The starting design is a nanobody modelled against arsenate reductase from Cysteiniphilum, lying across the target's C-terminal helix and the surface beside it.

Target: MYRLYHNPRCSKSRAAFEFLTQNNYDVEVIEYLNTPLSQADILRISEKLTVAKHMLIRSGDDDFKALNINDVEKLSDSEIAEILVKTPKLMQRPILETTAKAAIARPLEDMIAILE

Starting design: QVQLVESGGGSVQAGGSLRLSCAASGTTVSDYVMGWFRQAPGKEREGVAALNEKRGLTYYADSVKGRFTVSLDNAKNTVYLQMNSLKPEDTALYYCAAREIVRDDSPSPEPTWYWGQGTQVTVSA

Co-folded model of the target and the binder:
Amino acid sequence: MYRLYHNPRCSKSRAAFEFLTQNNYDVEVIEYLNTPLSQADILRISEKLTVAKHMLIRSGDDDFKALNINDVEKLSDSEIAEILVKTPKLMQRPILETTAKAAIARPLEDMIAILE
Amino acid sequence: QVQLVESGGGSVQAGGSLRLSCAASGTTVSDYVMGWFRQAPGKEREGVAALNEKRGLTYYADSVKGRFTVSLDNAKNTVYLQMNSLKPEDTALYYCAAREIVRDDSPSPEPTWYWGQGTQVTVSA
Repeated sequence: MYRLYHNPRCSKSRAAFEFLTQNNYDVEVIEYLNTPLSQADILRISEKLTVAKHMLIRSGDDDFKALNINDVEKLSDSEIAEILVKTPKLMQRPILETTAKAAIARPLEDMIAILE
Repeated sequence: QVQLVESGGGSVQAGGSLRLSCAASGTTVSDYVMGWFRQAPGKEREGVAALNEKRGLTYYADSVKGRFTVSLDNAKNTVYLQMNSLKPEDTALYYCAAREIVRDDSPSPEPTWYWGQGTQVTVSA
């Protein structure tokens, strides 16, 4: 069972969704802006990533810049989760989660590399 | 060490065709997601096409669907991009890229993208 953390207003998120459905993957779609993730959810996703965990944060977003965090790369897993629980808009998307792995589909090829 | 060498770029008039080649060494192309990316002046690099041959998965960006075809020749360890019905907006530096397919049963080191040097494609109106 795969989970896609999805924002339908995001073109890259729609591209990931279309790719998965066209290739007949059974995917639970989670619109995380409507159904907020828990801290445990974010930590679980973070542990499955193959890239640096701060990549979960949309650090170029003005709302993140307003937090005045100088070194996003130095945030702990729990600090990242706290930010994203408080402000779900700041979570990078799309994210594919499998049983063992997760990928941010930016580029989409990073998602393609973890598909079975 | 993985090395990727692109060839086949050049200048062509709109409506024309080109075939890009990417010869790989230091690995087997079917163990990787093989991708073609492009970067036009003043724009970010974007994914154009990708192939995960091991899983039978093929991706094309919407801007190239129906015009471009990615394929692989295992005997030559080479990936191709056939570009038909070329448009001036296809003008860019085209890169071959390889990203290791992730194995479920092991902790992964951070994945590495390997990049070629790029080959220029110029499409005149």

Numbering is sequential along each chain and follows no antibody scheme. The binder's Val33, Phe37, Ala50 and Trp113 surround target Glu109, while its Arg99 forms a salt bridge with target Asp110. In CDR2, Leu57 and Tyr59 cover a largely hydrophobic target patch that includes Phe19, Leu108, Ile112 and Leu115. Binding has not been measured, and every structure and effect described here is a computed prediction.

The first variant, D104N, alters a CDR3 aspartate lying close to the like charge of target Glu116. Its predicted effect is favorable for binding. Asn104 hydrogen-bonds to Glu116 and rests against target Ala100, so the neutral amide probably turns a repulsion into an attraction with little change in size. This variant becomes the running best, the design on which further edits are made.

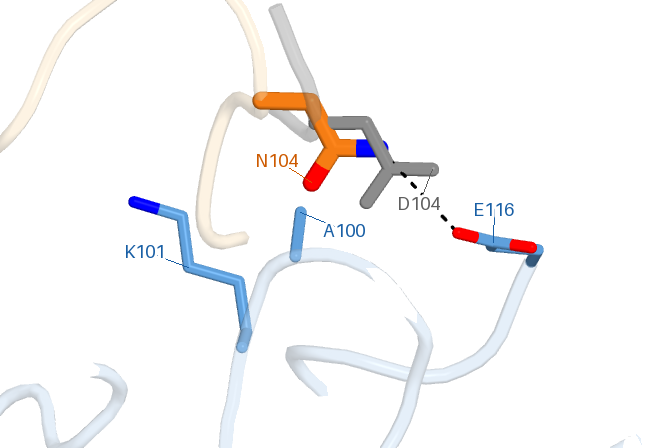
D104N beside target Ala100, Lys101 and Glu116, with the old side chain gray, the new one orange and target residues blue. Here and below, any dashes link polar atoms that lie close in one sampled model; the description keeps to bonds found in a majority of the models.

G35S/Y59T changes Gly35, which only grazes target Glu109, and Tyr59, which lies against target Phe19 and Leu108. According to the prediction, the pair probably impairs binding severely, and it is dropped. Ser35 hydrogen-bonds to Glu109 and Thr59 keeps both of the tyrosine's partners, but binder Phe37 loses target Pro107. Crowding at position 35 or loss of the broad aromatic ring could be responsible.

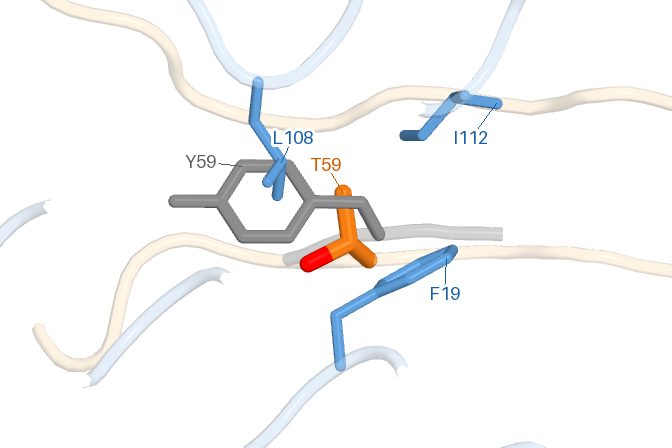
Y59T with target Phe19, Leu108 and Ile112.

V33L/S106D enlarges Val33, which sits against target Glu109, Ile112 and Ala113, and places a charge at Ser106, which brushes target Lys101. Against the target, this variant is predicted to perform far worse than the running best. Leu33 keeps the same neighbors and Asp106 makes a backbone hydrogen bond with Lys101, but binder Val102 loses its main-chain hydrogen bond to Ala113. Either edit may displace CDR3, and neither is kept.

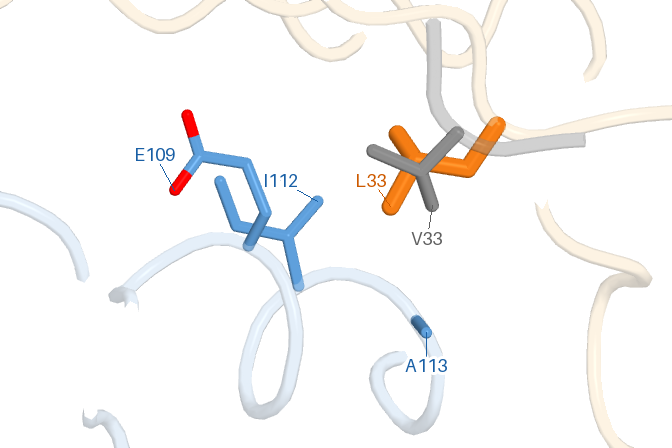
V33L with target Glu109, Ile112 and Ala113.

L57V shortens the CDR2 leucine that contacts target Asn23, Tyr25 and Leu115. With L57V in place, the binder is expected to underperform the running best by a wide margin. Val57 meets target Phe19 and Asn23 but not Tyr25 or Leu115, and binder Asn104 loses its hydrogen bond. Valine seems too short to span this patch, and leucine stays.

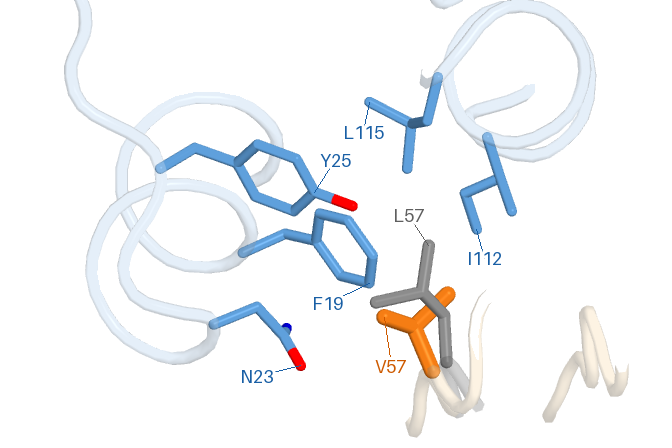
L57V with target Phe19, Asn23, Tyr25 and Leu115.

G35L returns to the CDR1 glycine at the edge of target Glu109, this time as a single edit. Its computed effect is strongly unfavorable for binding. The binder can no longer be placed reliably, so there are no new contacts to interpret. A plausible reading is that the site has no room for leucine, and Gly35 is retained.

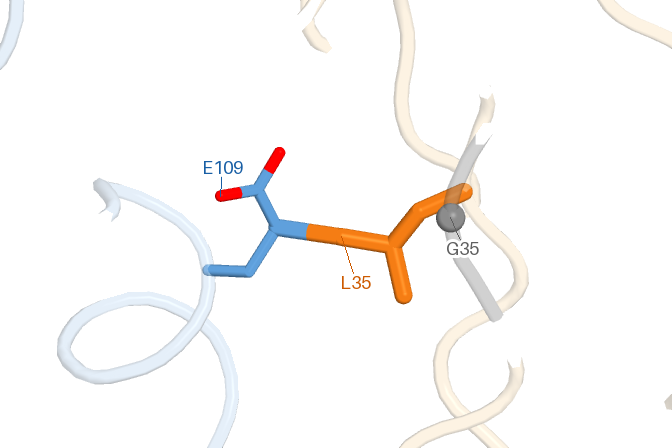
G35L with target Glu109.

R99K/E100H alters adjacent CDR3 residues: Arg99 pairs with target Asp110 and contacts target Ala113, which Glu100 merely skims. In the model, R99K/E100H probably improves binding, and both edits are carried forward. Lys99 keeps the salt bridge and also nestles against Asp110, while His100 remains peripheral. Binder Tyr59 gains target Glu109 and Ile112, although some packing is lost elsewhere. Lysine may fit better, or removing a negative charge near an acidic surface may help, but the two contributions cannot be separated.

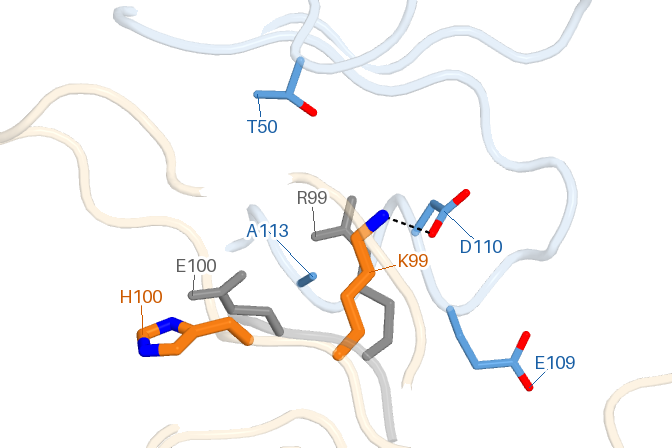
R99K/E100H with target Thr50, Glu109, Asp110 and Ala113.

L57R introduces arginine where the leucine now touches target Phe19, Asn23, Tyr25 and Leu115. Against the target, the L57R variant performs far worse than the running best in the prediction, and it is set aside. No dependable binding arrangement emerges. A long, charged side chain is probably costly to bury on this mostly nonpolar patch.

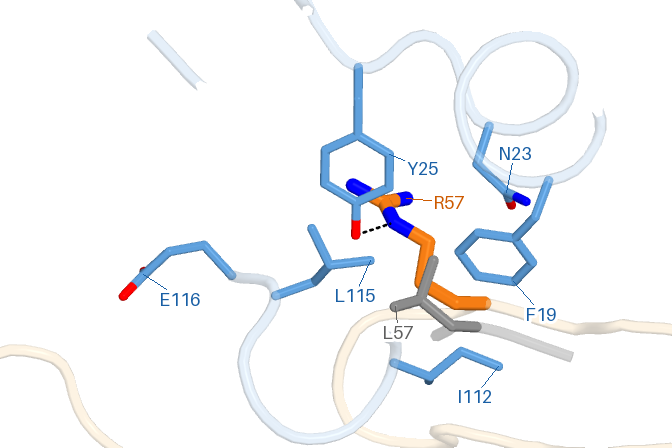
L57R with target Phe19, Asn23, Tyr25 and Leu115.

R55V replaces a CDR2 arginine that hydrogen-bonds to the backbone of target Leu115 and leans on target Glu116. With R55V in place, the binder is predicted to roughly match the running best. Val55 still contacts Glu116 but lacks the hydrogen bond, which suggests that this bond contributes little. Arg55 remains.

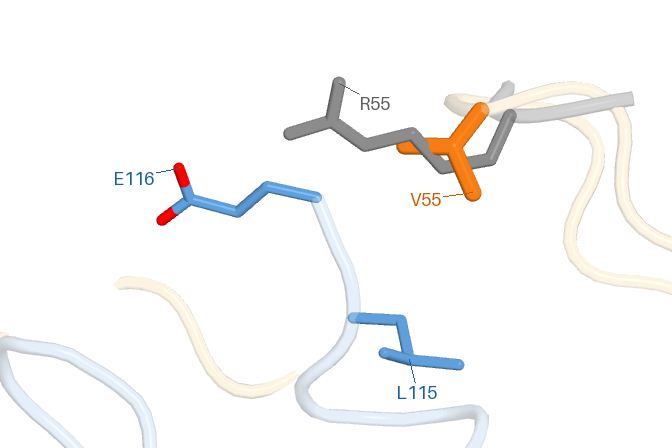
R55V with target Leu115 and Glu116.

N52L exchanges a CDR2 asparagine that hydrogen-bonds to the backbone of target Ile112. The modelled effect is favorable for binding, and the edit joins the running best. Leu52 packs against Ile112, and binder Val33 regains contact with target Glu109, while Lys99 keeps its salt bridge but loses its packing against target Asp110. Nonpolar contact with isoleucine may be worth more here than a hydrogen bond that water could equally supply.

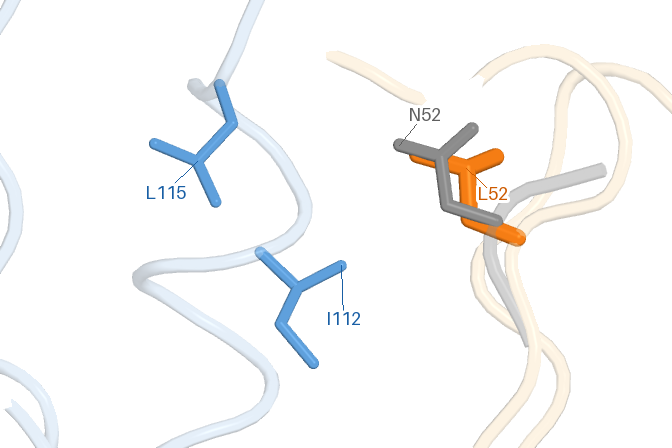
N52L with target Ile112 and Leu115.

K99V puts valine in place of the lysine that pairs with target Asp110 and touches target Ala113. By the prediction, K99V probably impairs binding greatly. Val99 makes only glancing contact with target Glu109 and Ala113, the salt bridge disappears, and binder Leu57 and Tyr59 lose part of their packing. Contacts gained elsewhere in CDR3 do not compensate. The position appears to need the reach and positive charge shared by arginine and lysine, and Lys99 is kept.

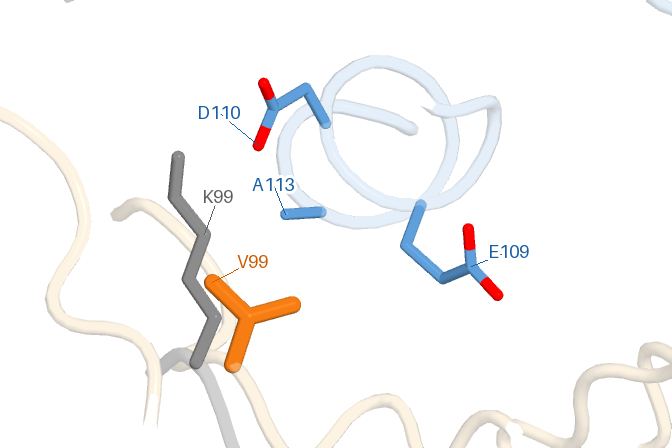
K99V with target Glu109, Asp110 and Ala113.

L57W substitutes tryptophan for the leucine resting on target Phe19, Asn23 and Leu115. Against the target, this variant is expected to perform far worse than the running best. The model finds no trustworthy placement for the binder, perhaps because the indole ring is too bulky. Taken with valine and arginine, this suggests that size and shape matter here as well as hydrophobicity, and leucine again stays.

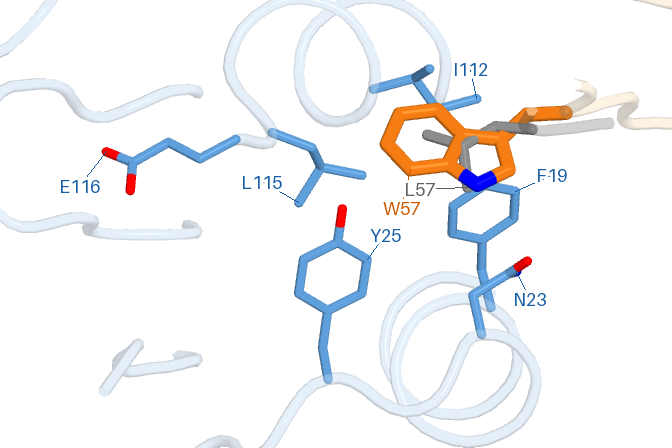
L57W with target Phe19, Asn23, Tyr25 and Leu115.

D105E lengthens a CDR3 aspartate that has no consistent contact with the target. With D105E in place, the binder about matches the running best in predicted binding. Glu105 only just reaches target Lys101, probably too loosely to form a useful ion pair, and the edit is not adopted.

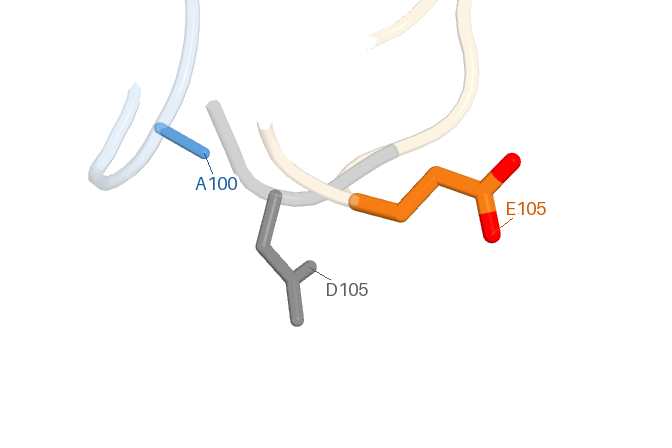
D105E with target Ala100.

S108R adds a positive charge at a CDR3 serine that likewise lacks a regular partner on the target. Its computed effect is essentially neutral for binding. Arg108 finds no lasting contact either, presumably remaining in solvent, and serine is retained.

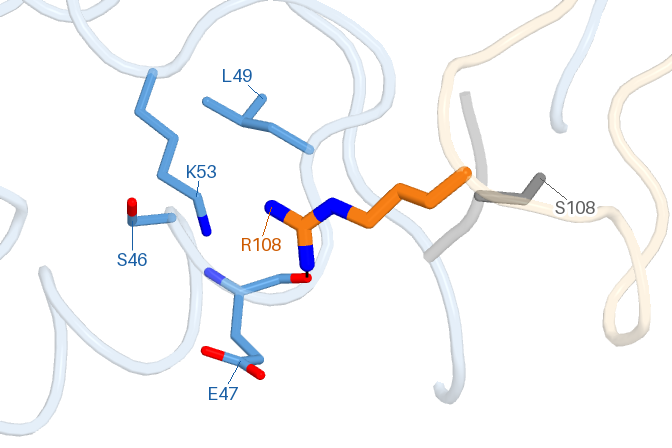
S108R with target Ser46, Glu47, Leu49 and Lys53.

E110H alters the binder's Glu110, which lies against the target loop bearing Thr50 and Val51. In the model, E110H probably makes little difference to binding. His110 keeps Thr50 and hydrogen-bonds to the backbone of target Leu49, while binder Arg55 loses its bond to target Leu115. These changes may cancel or simply be minor, and the running best stands.

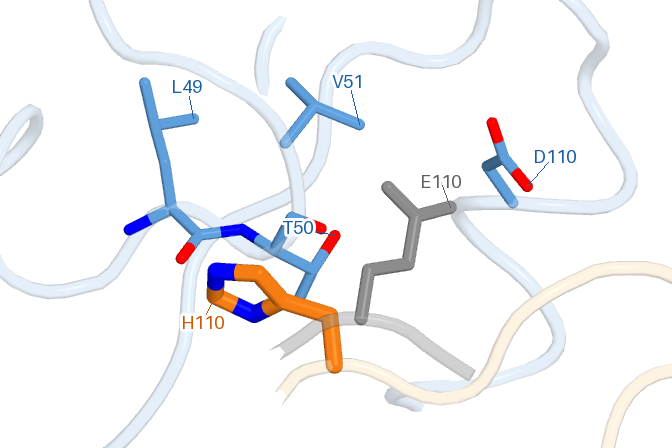
E110H with target Leu49, Thr50, Val51 and Asp110.

E110Q converts the same glutamate, still against target Thr50 and Val51, to its amide. Against the target, the E110Q variant is predicted to perform on par with the running best, and it is not taken up. Gln110 scarcely meets Thr50, binder Ser106 gains a backbone hydrogen bond with target Lys101, and Arg55 again loses its bond. Together with the histidine result, this implies that the negative charge here matters little.

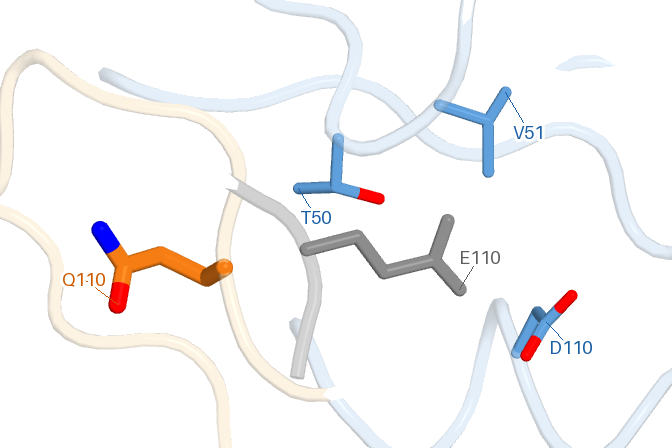
E110Q with target Thr50, Val51 and Asp110.

P109V replaces a CDR3 proline that makes no persistent contact with the target. With P109V in place, the binder is expected to more or less match the running best. Val109 also stays clear of the interface, so neither the side chain nor proline's backbone constraint seems important here. Pro109 is left in place.

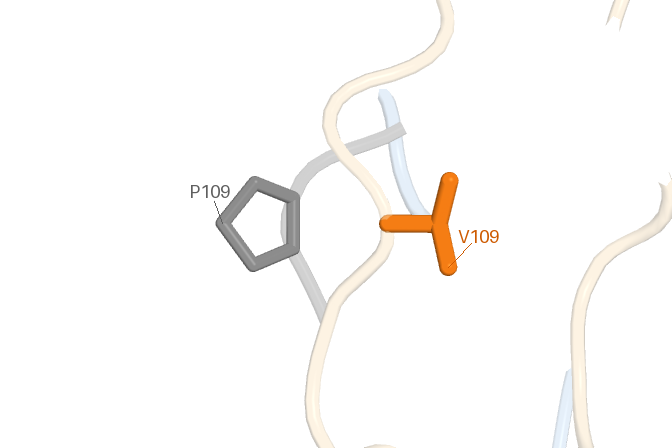
P109V, with the old binder laid onto the new pose and no target residue near enough to draw.

The best design overall is N52L/R99K/E100H/D104N. It is predicted to bind far better than the starting design, and its interface is modelled with confidence.

Final design: QVQLVESGGGSVQAGGSLRLSCAASGTTVSDYVMGWFRQAPGKEREGVAALLEKRGLTYYADSVKGRFTVSLDNAKNTVYLQMNSLKPEDTALYYCAAKHIVRNDSPSPEPTWYWGQGTQVTVSA

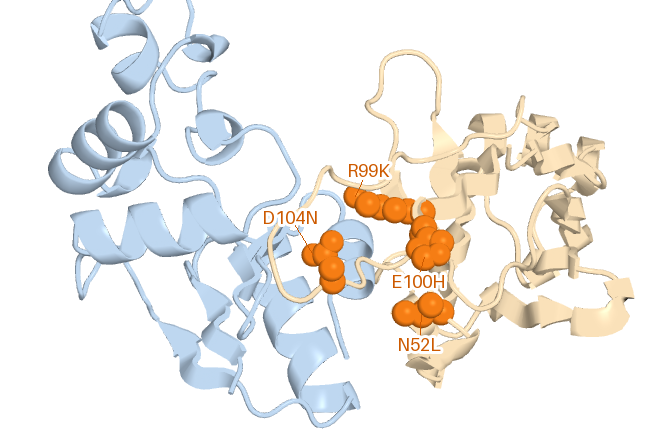
The whole final complex, with the target pale blue, the binder pale orange and side chains that differ from the start as orange spheres.

For this target, the predictions favor a binder that combines closely fitted nonpolar packing with a well-placed positive charge. The binder's Leu52, Leu57 and Tyr59 cover the target patch around Phe19, Leu108, Ile112 and Leu115, with leucine preferred over the alternatives tried at both 52 and 57. Its Val33, Phe37, Ala50 and Trp113 enclose target Glu109, and its Val102 makes a main-chain hydrogen bond with target Ala113. Binder position 99 calls for a long, positive side chain to meet target Asp110. At binder position 104, a neutral amide is favored over an acid, although Asn104 is not among the final design's main contacts. Binder positions 55, 105, 108, 109 and 110 tolerate the substitutions tried, without clear gain.

The predictions argue against bulk at binder position 35, a short nonpolar residue at 99, and a shorter, much larger or charged residue at 57. G35S/Y59T and V33L/S106D are also best avoided, although that evidence applies to each pair and not to its individual edits.